Designing a nanobody against a deazaflavin-dependent oxidoreductase

The target is a nitroreductase family deazaflavin-dependent oxidoreductase from the Terrabacteria group.

Target sequence: MPGDASDLGALAGVAIVRLTTIGRRTRRPRTVELWFAYHEGHIYLLGHPESNWVKNVSANPRVTLEMDDVTFEGAARLADSKRTQVYTLFQRKYGADQVSYWYGGEGAQRLAIEIVLQLAAH

Starting nanobody, numbered sequentially rather than by an antibody scheme: QVQLVESGGGLVQTGDSLRLSCAASGRTVSTASMGWFRQAPGKERELVAAISGSGGDTYYADFAKGRFTISRDNAKNMLYLRMSSLKPEDTAVYYCAANRYRLPSFKAEFYKYWGQGTQVTVSS

Predicted structure:
Amino acid sequence: MPGDASDLGALAGVAIVRLTTIGRRTRRPRTVELWFAYHEGHIYLLGHPESNWVKNVSANPRVTLEMDDVTFEGAARLADSKRTQVYTLFQRKYGADQVSYWYGGEGAQRLAIEIVLQLAAH
Amino acid sequence: QVQLVESGGGLVQTGDSLRLSCAASGRTVSTASMGWFRQAPGKERELVAAISGSGGDTYYADFAKGRFTISRDNAKNMLYLRMSSLKPEDTAVYYCAANRYRLPSFKAEFYKYWGQGTQVTVSS
Repeated sequence: MPGDASDLGALAGVAIVRLTTIGRRTRRPRTVELWFAYHEGHIYLLGHPESNWVKNVSANPRVTLEMDDVTFEGAARLADSKRTQVYTLFQRKYGADQVSYWYGGEGAQRLAIEIVLQLAAH
Repeated sequence: QVQLVESGGGLVQTGDSLRLSCAASGRTVSTASMGWFRQAPGKERELVAAISGSGGDTYYADFAKGRFTISRDNAKNMLYLRMSSLKPEDTAVYYCAANRYRLPSFKAEFYKYWGQGTQVTVSS
């Protein structure tokens, strides 16, 4: 189902987003499950530079996001200047212990990726 | 549509070991992440341990580290918690929980499916 602006805020509490990227070599859709944060109209992701999905969005920024059966189209961009803010958003949503455990005390290794959503008009 | 049934609780003494089991059933064979939570009288439900859908990633609350082991058998749709060196403060109802995602969560609010719980009582 295509998403619009009224859906986005209500979905901020959903645990997982399904991100679909275009494979940089295969040109086929690739879908992964990711934790995410929502803030001021944008979706934020944390990714390791060597992960396939990060490499894919670097080559082709167009993405599809699915949260609880609601689908959004969007474009990924690096949000390095917001990395600390994104970690704080993740800590607020998932808890500091979960963020520390999965993203480590060396969290500087993760890239912050901002997804600018193309929302349905209304 | 997922049903979870815990078993293996009981009355034990300080220092004893106990193995809890959780049988998952339903139409869909789940590779979703799962966890064990516990709730003592007058306290909030708290995470004991979490495990990814594949079983490759585990997390333990501080009180469980070194004493408890979470594991799963996806062929049998079973989740386990082996508890050793039990203490009176481990007395609680233990709950099996599952979500719909492979990634584990540490907060109870992210789990959709819950068992009825099994009582563990550790005497002095």

The structures and binding effects here all come from prediction, so treat them as plausible estimates that nobody has measured.

1. The first variant is D57H/S105V. Binder D57 in CDR2 rests on target W102, and S105 in CDR3 only grazes target Q98. Predicted binding is stronger, and this becomes the parent sequence. H57 stays on W102, while V105 packs against target I16 and W35, and binder R100 and Y101 gain polar contacts. Valine plausibly suits that hydrophobic patch better than serine, though either substitution could be responsible.

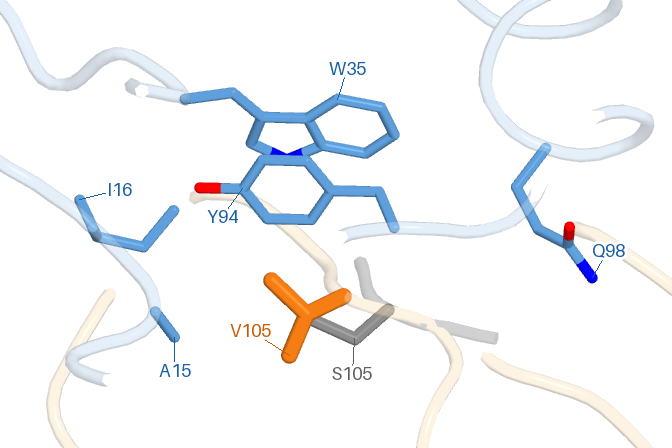
S105V with target A15, I16, W35, Y94 and Q98, showing the old side chain in gray, the new one in orange and target residues in blue. These views use one predicted model apiece and draw its polar contacts as dashes; a bond that most other predictions lack is treated as absent in the text.

2. R100K/V105I changes an arginine paired with target D69 and the valine on target I16 and W35. Predicted binding is much weaker. K100 pairs with D68 instead and I105 adds target A15, but binder P104 loses its backbone hydrogen bond to W35, and L103 leaves target W102. The extra bulk may displace the loop.

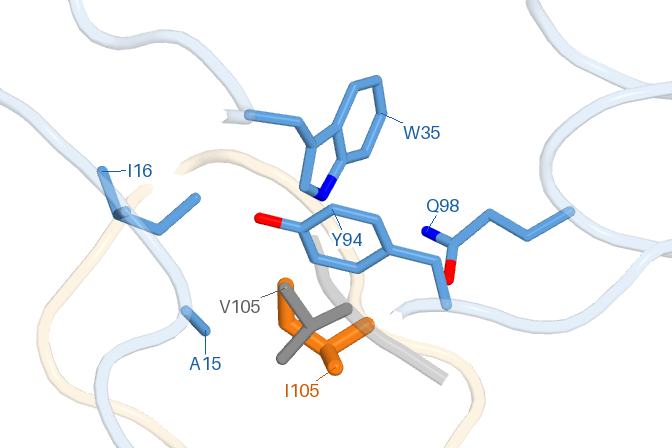
V105I beside target A15, I16, W35, Y94 and Q98.

3. In Y59R/L103M, the binder's tyrosine hydrogen-bonds to target Q98 and packs on target Y101, while the leucine lies against target I16, E33, L34, W35 and W102. The result is far weaker predicted binding. R59 keeps the hydrogen bond, but M103 packs only on I16 and W35, and binder T58 loses its backbone bond to target Y101. Both flexible replacements seem to fit less snugly.

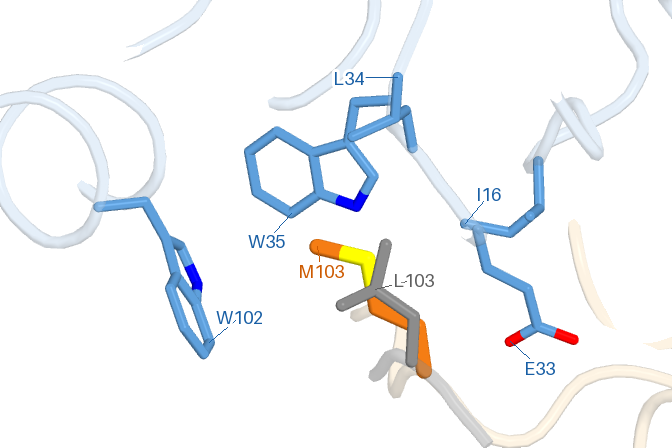
L103M among target I16, E33, L34, W35 and W102.

4. R102Y/V105L replaces an arginine that bonds to target E33 through the backbone, along with the valine on target I16 and W35. Binding is predicted to be weaker. Y102 preserves the backbone bond, while L105 trades I16 for target A15 and Y94. As with I105, binder L103 comes off target W102, hinting that position 105 has limited room.

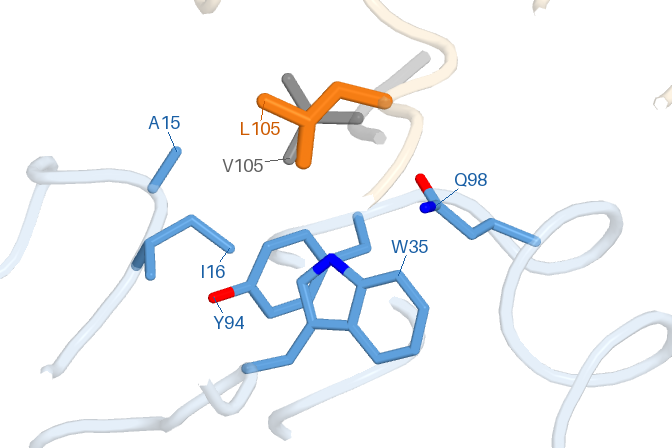
V105L with target A15, I16, W35, Y94 and Q98.

5. L103I alone alters the binder leucine bordered by target I16, E33, L34, W35 and W102. This gives stronger predicted binding and a new parent sequence. I103 keeps the backbone bond to E33 and all the packing except W35. The contacts don't explain the gain, but a beta-branched side chain may favor an extended backbone alongside the target's strand.

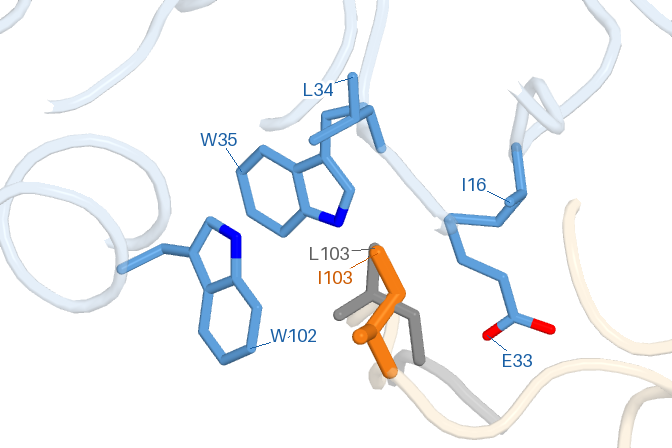
L103I surrounded by target I16, E33, L34, W35 and W102.

6. Next comes R100Y/F106Y. Binder R100 pairs with target D69 but sits near the like-charged target R18, and F106 packs on target W35, Q98 and Y101. Predicted binding becomes much weaker. Y100 gives up the salt bridge and only brushes target D68, while Y106 shifts from target Y101 to W102. Both losses may contribute.

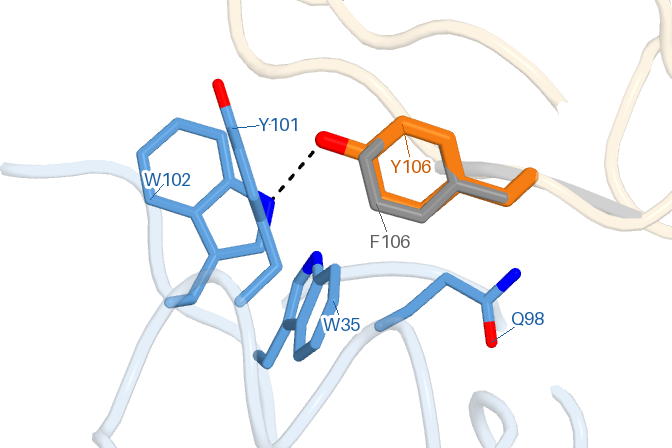
F106Y, from the double variant, with target W35, Q98, Y101 and W102.

7. F106Y by itself adds a hydroxyl to the binder ring lying on target W35, Q98 and Y101. Predicted binding is weaker. Y106 hydrogen-bonds to target W102, but binder I103 loses W102 and V105 loses W35, so the new bond apparently costs neighboring packing. The drop is smaller than in variant 6, suggesting that R100Y does harm of its own there.

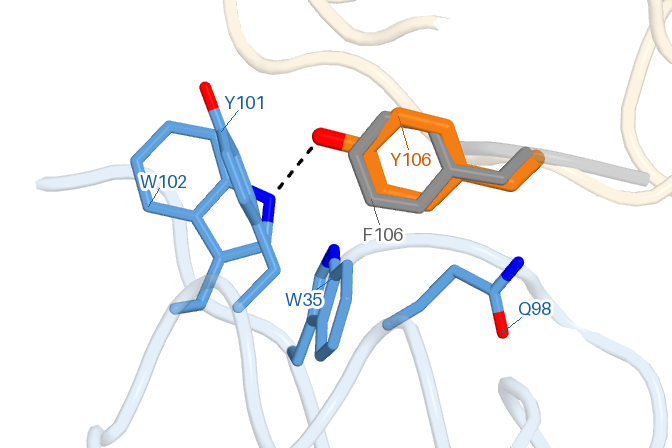
F106Y alone, with target W35, Q98, Y101 and W102.

8. Y101L/R102N takes out the binder tyrosine lying across target I16, R18 and E33, plus the arginine backbone-bonded to E33. The prediction is for much weaker binding. No reliable placement emerges for the variant, so there are no new contacts to interpret. Losing the flat ring may matter, but so may losing the arginine.

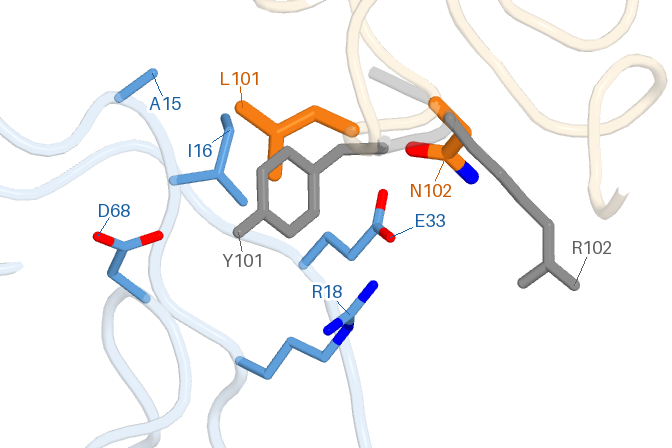
Y101L/R102N overlaid on the parent's pose, with target A15, I16, R18, E33 and D68.

9. T31R/Y101H combines a CDR1 position that has no steady target contact with the binder tyrosine on target I16, R18 and E33. Predicted binding is stronger, and both substitutions join the parent sequence. R31 makes no consistent contact either, while H101 settles on target A15 and I16. A smaller ring may fit this spot better, although an indirect effect of R31 can't be excluded.

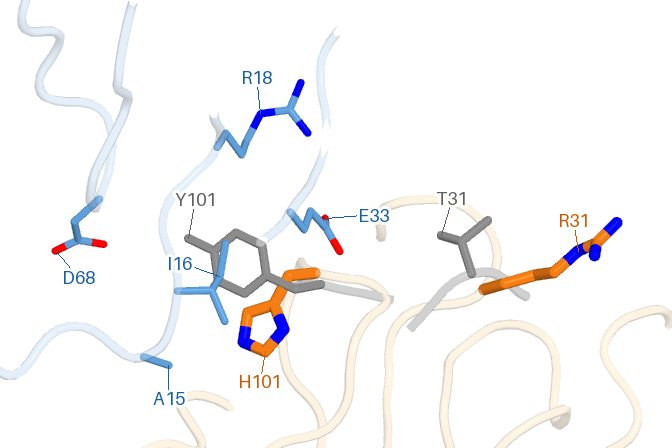
The Y101H/T31R variant near target A15, I16, R18, E33 and D68.

10. Y59V/P104I replaces the binder tyrosine on target Q98 and Y101, and the proline that packs on target W102 and backbone-bonds to W35. Predicted binding turns out far weaker. V59 reaches target Y101 and W102 but cannot hydrogen-bond to Q98, and I104 retains only the backbone bond. Binder T58 and F106 both lose target Y101. Proline's rigidity may also have helped hold CDR3 in shape.

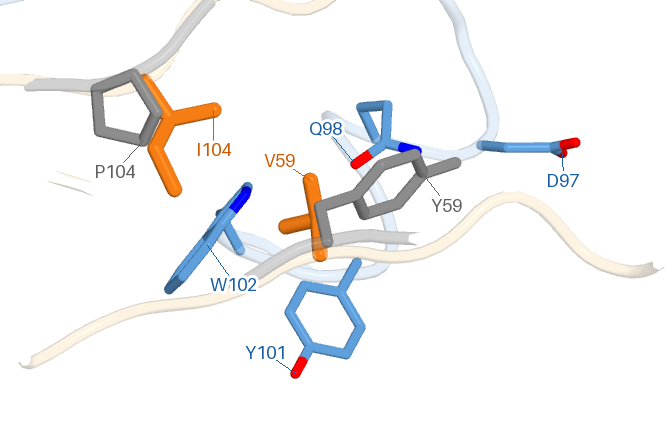
Y59V/P104I with target D97, Q98, Y101 and W102.

11. P104L/K107F changes the same proline, at target W35 and W102, together with a lysine that packs on target Y94 and hydrogen-bonds to the K93 backbone. Much weaker binding is predicted. The model finds no dependable binding arrangement. Phenylalanine cannot donate lysine's hydrogen bond and leucine loosens the backbone, so either could be the cause.

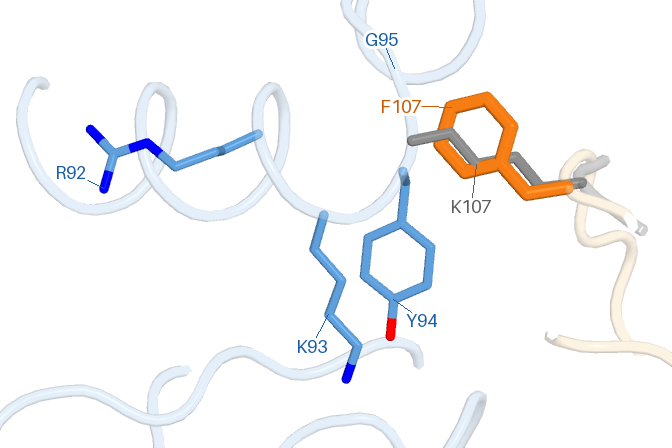
K107F next to target R92, K93, Y94 and G95.

12. In T58F/I103R, the binder's threonine has a backbone bond to target Y101, and the isoleucine packs on target I16, E33, L34 and W102. Predicted binding is far weaker. Both positions keep their backbone bonds, and R103 gains target W35 and a hydrogen bond to target Y103. However, it leaves I16, and binder Y59 loses its bond to target Q98. Placing a charge in this largely hydrophobic site is probably costly.

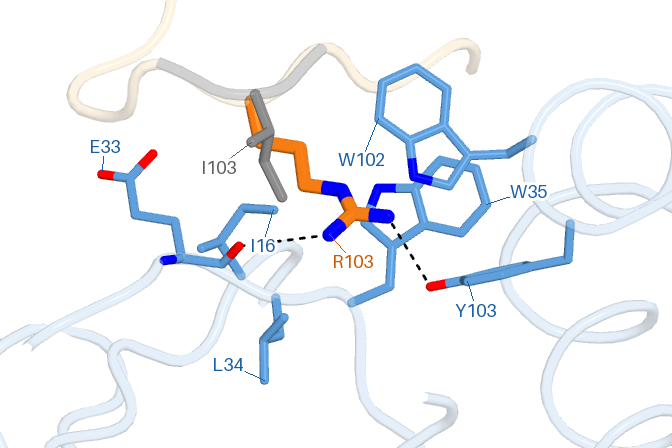
I103R with target I16, E33, L34, W35, W102 and Y103.

13. Y59E is a single substitution of the binder tyrosine that hydrogen-bonds to target Q98 and packs on target Q98 and Y101. On its own it makes predicted binding much weaker. E59 hardly reaches Q98, binder T58 and F106 lose target Y101, and I103 loses target W102. The tyrosine seems to brace both loops against this helix, and nearby target D97 may also repel glutamate.

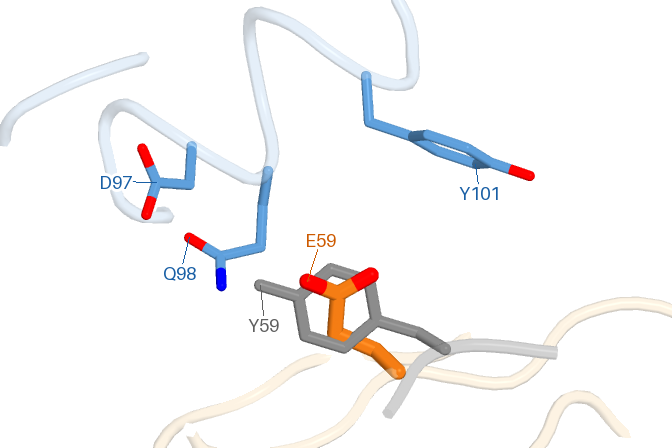
Y59E near target D97, Q98 and Y101.

14. Y59V/P104R again changes the binder tyrosine at target Q98 and Y101 and the proline at target W35 and W102. Here predicted binding is much weaker. The complex can't be modelled with confidence, so specific contacts offer no explanation. The result agrees with the earlier variants that remove either residue.

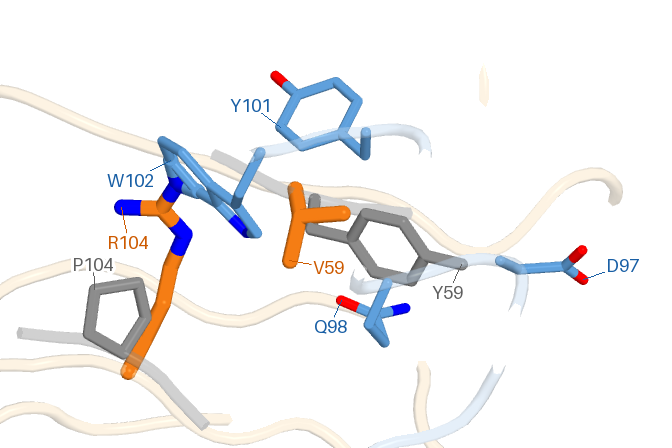
P104R/Y59V with target D97, Q98, Y101 and W102.

15. H101W/K112A swaps the binder histidine on target A15 and I16, and a lysine that forms a salt bridge with target D68. Predicted binding comes out weaker. W101 covers target I16, R18 and E33, much as tyrosine did. A112 makes no lasting contact, although binder R100 picks up D68. The larger ring or the missing lysine could account for the decline.

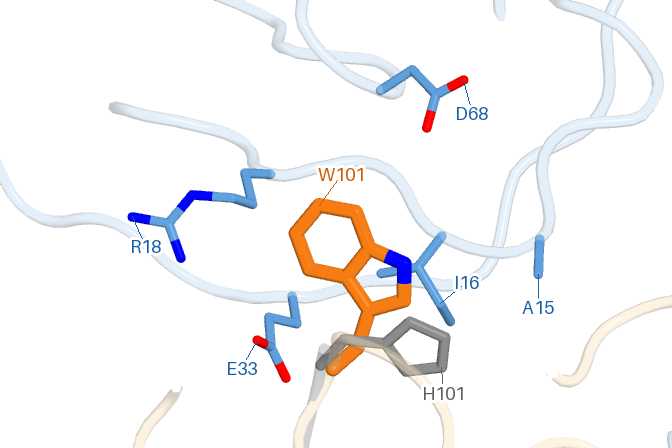
H101W with target A15, I16, R18, E33 and D68.

16. T58H/F106L changes the binder threonine backbone-bonded to target Y101 and the phenylalanine on target W35, Q98 and Y101. The variant has far weaker predicted binding. H58 only skims target Y101, and L106 contacts just Q98. The backbone bond from binder P104 also moves from W35 to Q98, suggesting that CDR3 slips without the aromatic ring, though T58H may contribute.

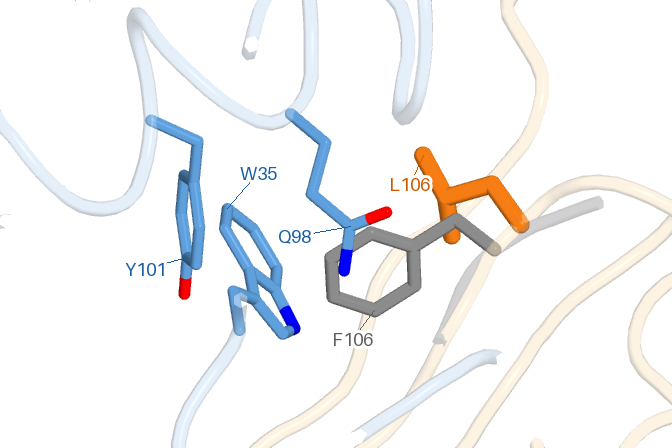
F106L beside target W35, Q98 and Y101.

The best design overall is variant 9, which carries T31R/D57H/Y101H/L103I/S105V. Its interface is modelled with confidence, and its predicted binding is much stronger than that of the starting nanobody.

Final sequence: QVQLVESGGGLVQTGDSLRLSCAASGRTVSRASMGWFRQAPGKERELVAAISGSGGHTYYADFAKGRFTISRDNAKNMLYLRMSSLKPEDTAVYYCAANRHRIPVFKAEFYKYWGQGTQVTVSS

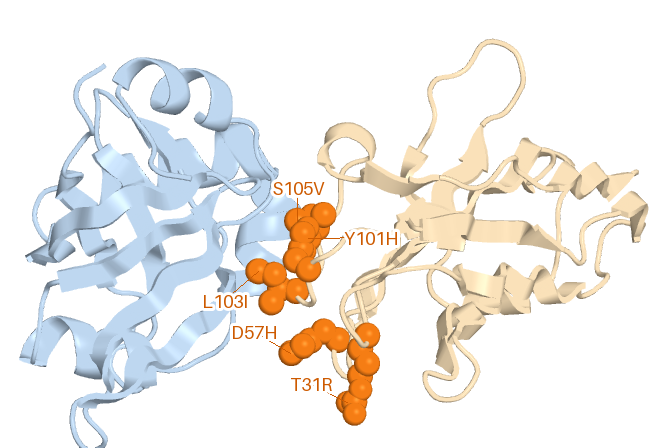
The final complex, with the target in pale blue, the binder in pale orange and side chains that differ from the start as orange spheres.

For this target, the predictions favor a CDR3 whose residues 102 to 104 make backbone hydrogen bonds to target E33 and W35, with compact nonpolar side chains around them. Isoleucine at binder position 103 is the one gain traced to a single substitution. Proline at 104 and valine at 105 also appear preferable, though they are only tested alongside other changes.

The target helix bearing Q98, Y101 and W102 favors aromatic partners: tyrosine at binder position 59, phenylalanine without a hydroxyl at 106, and possibly histidine at 57. At the edges, the best design places binder H101 on target A15 and I16, F110 on target A15, K93 and Y94, K107 at the target K93 backbone, and K112 against target D68.

The predictions argue against replacing binder Y59 or F106 and, less conclusively, against losing R100 or P104, enlarging 105, or putting a long or charged side chain at 103. A new hydrogen bond does not appear to pay off when it disturbs the packing around target W35 and W102.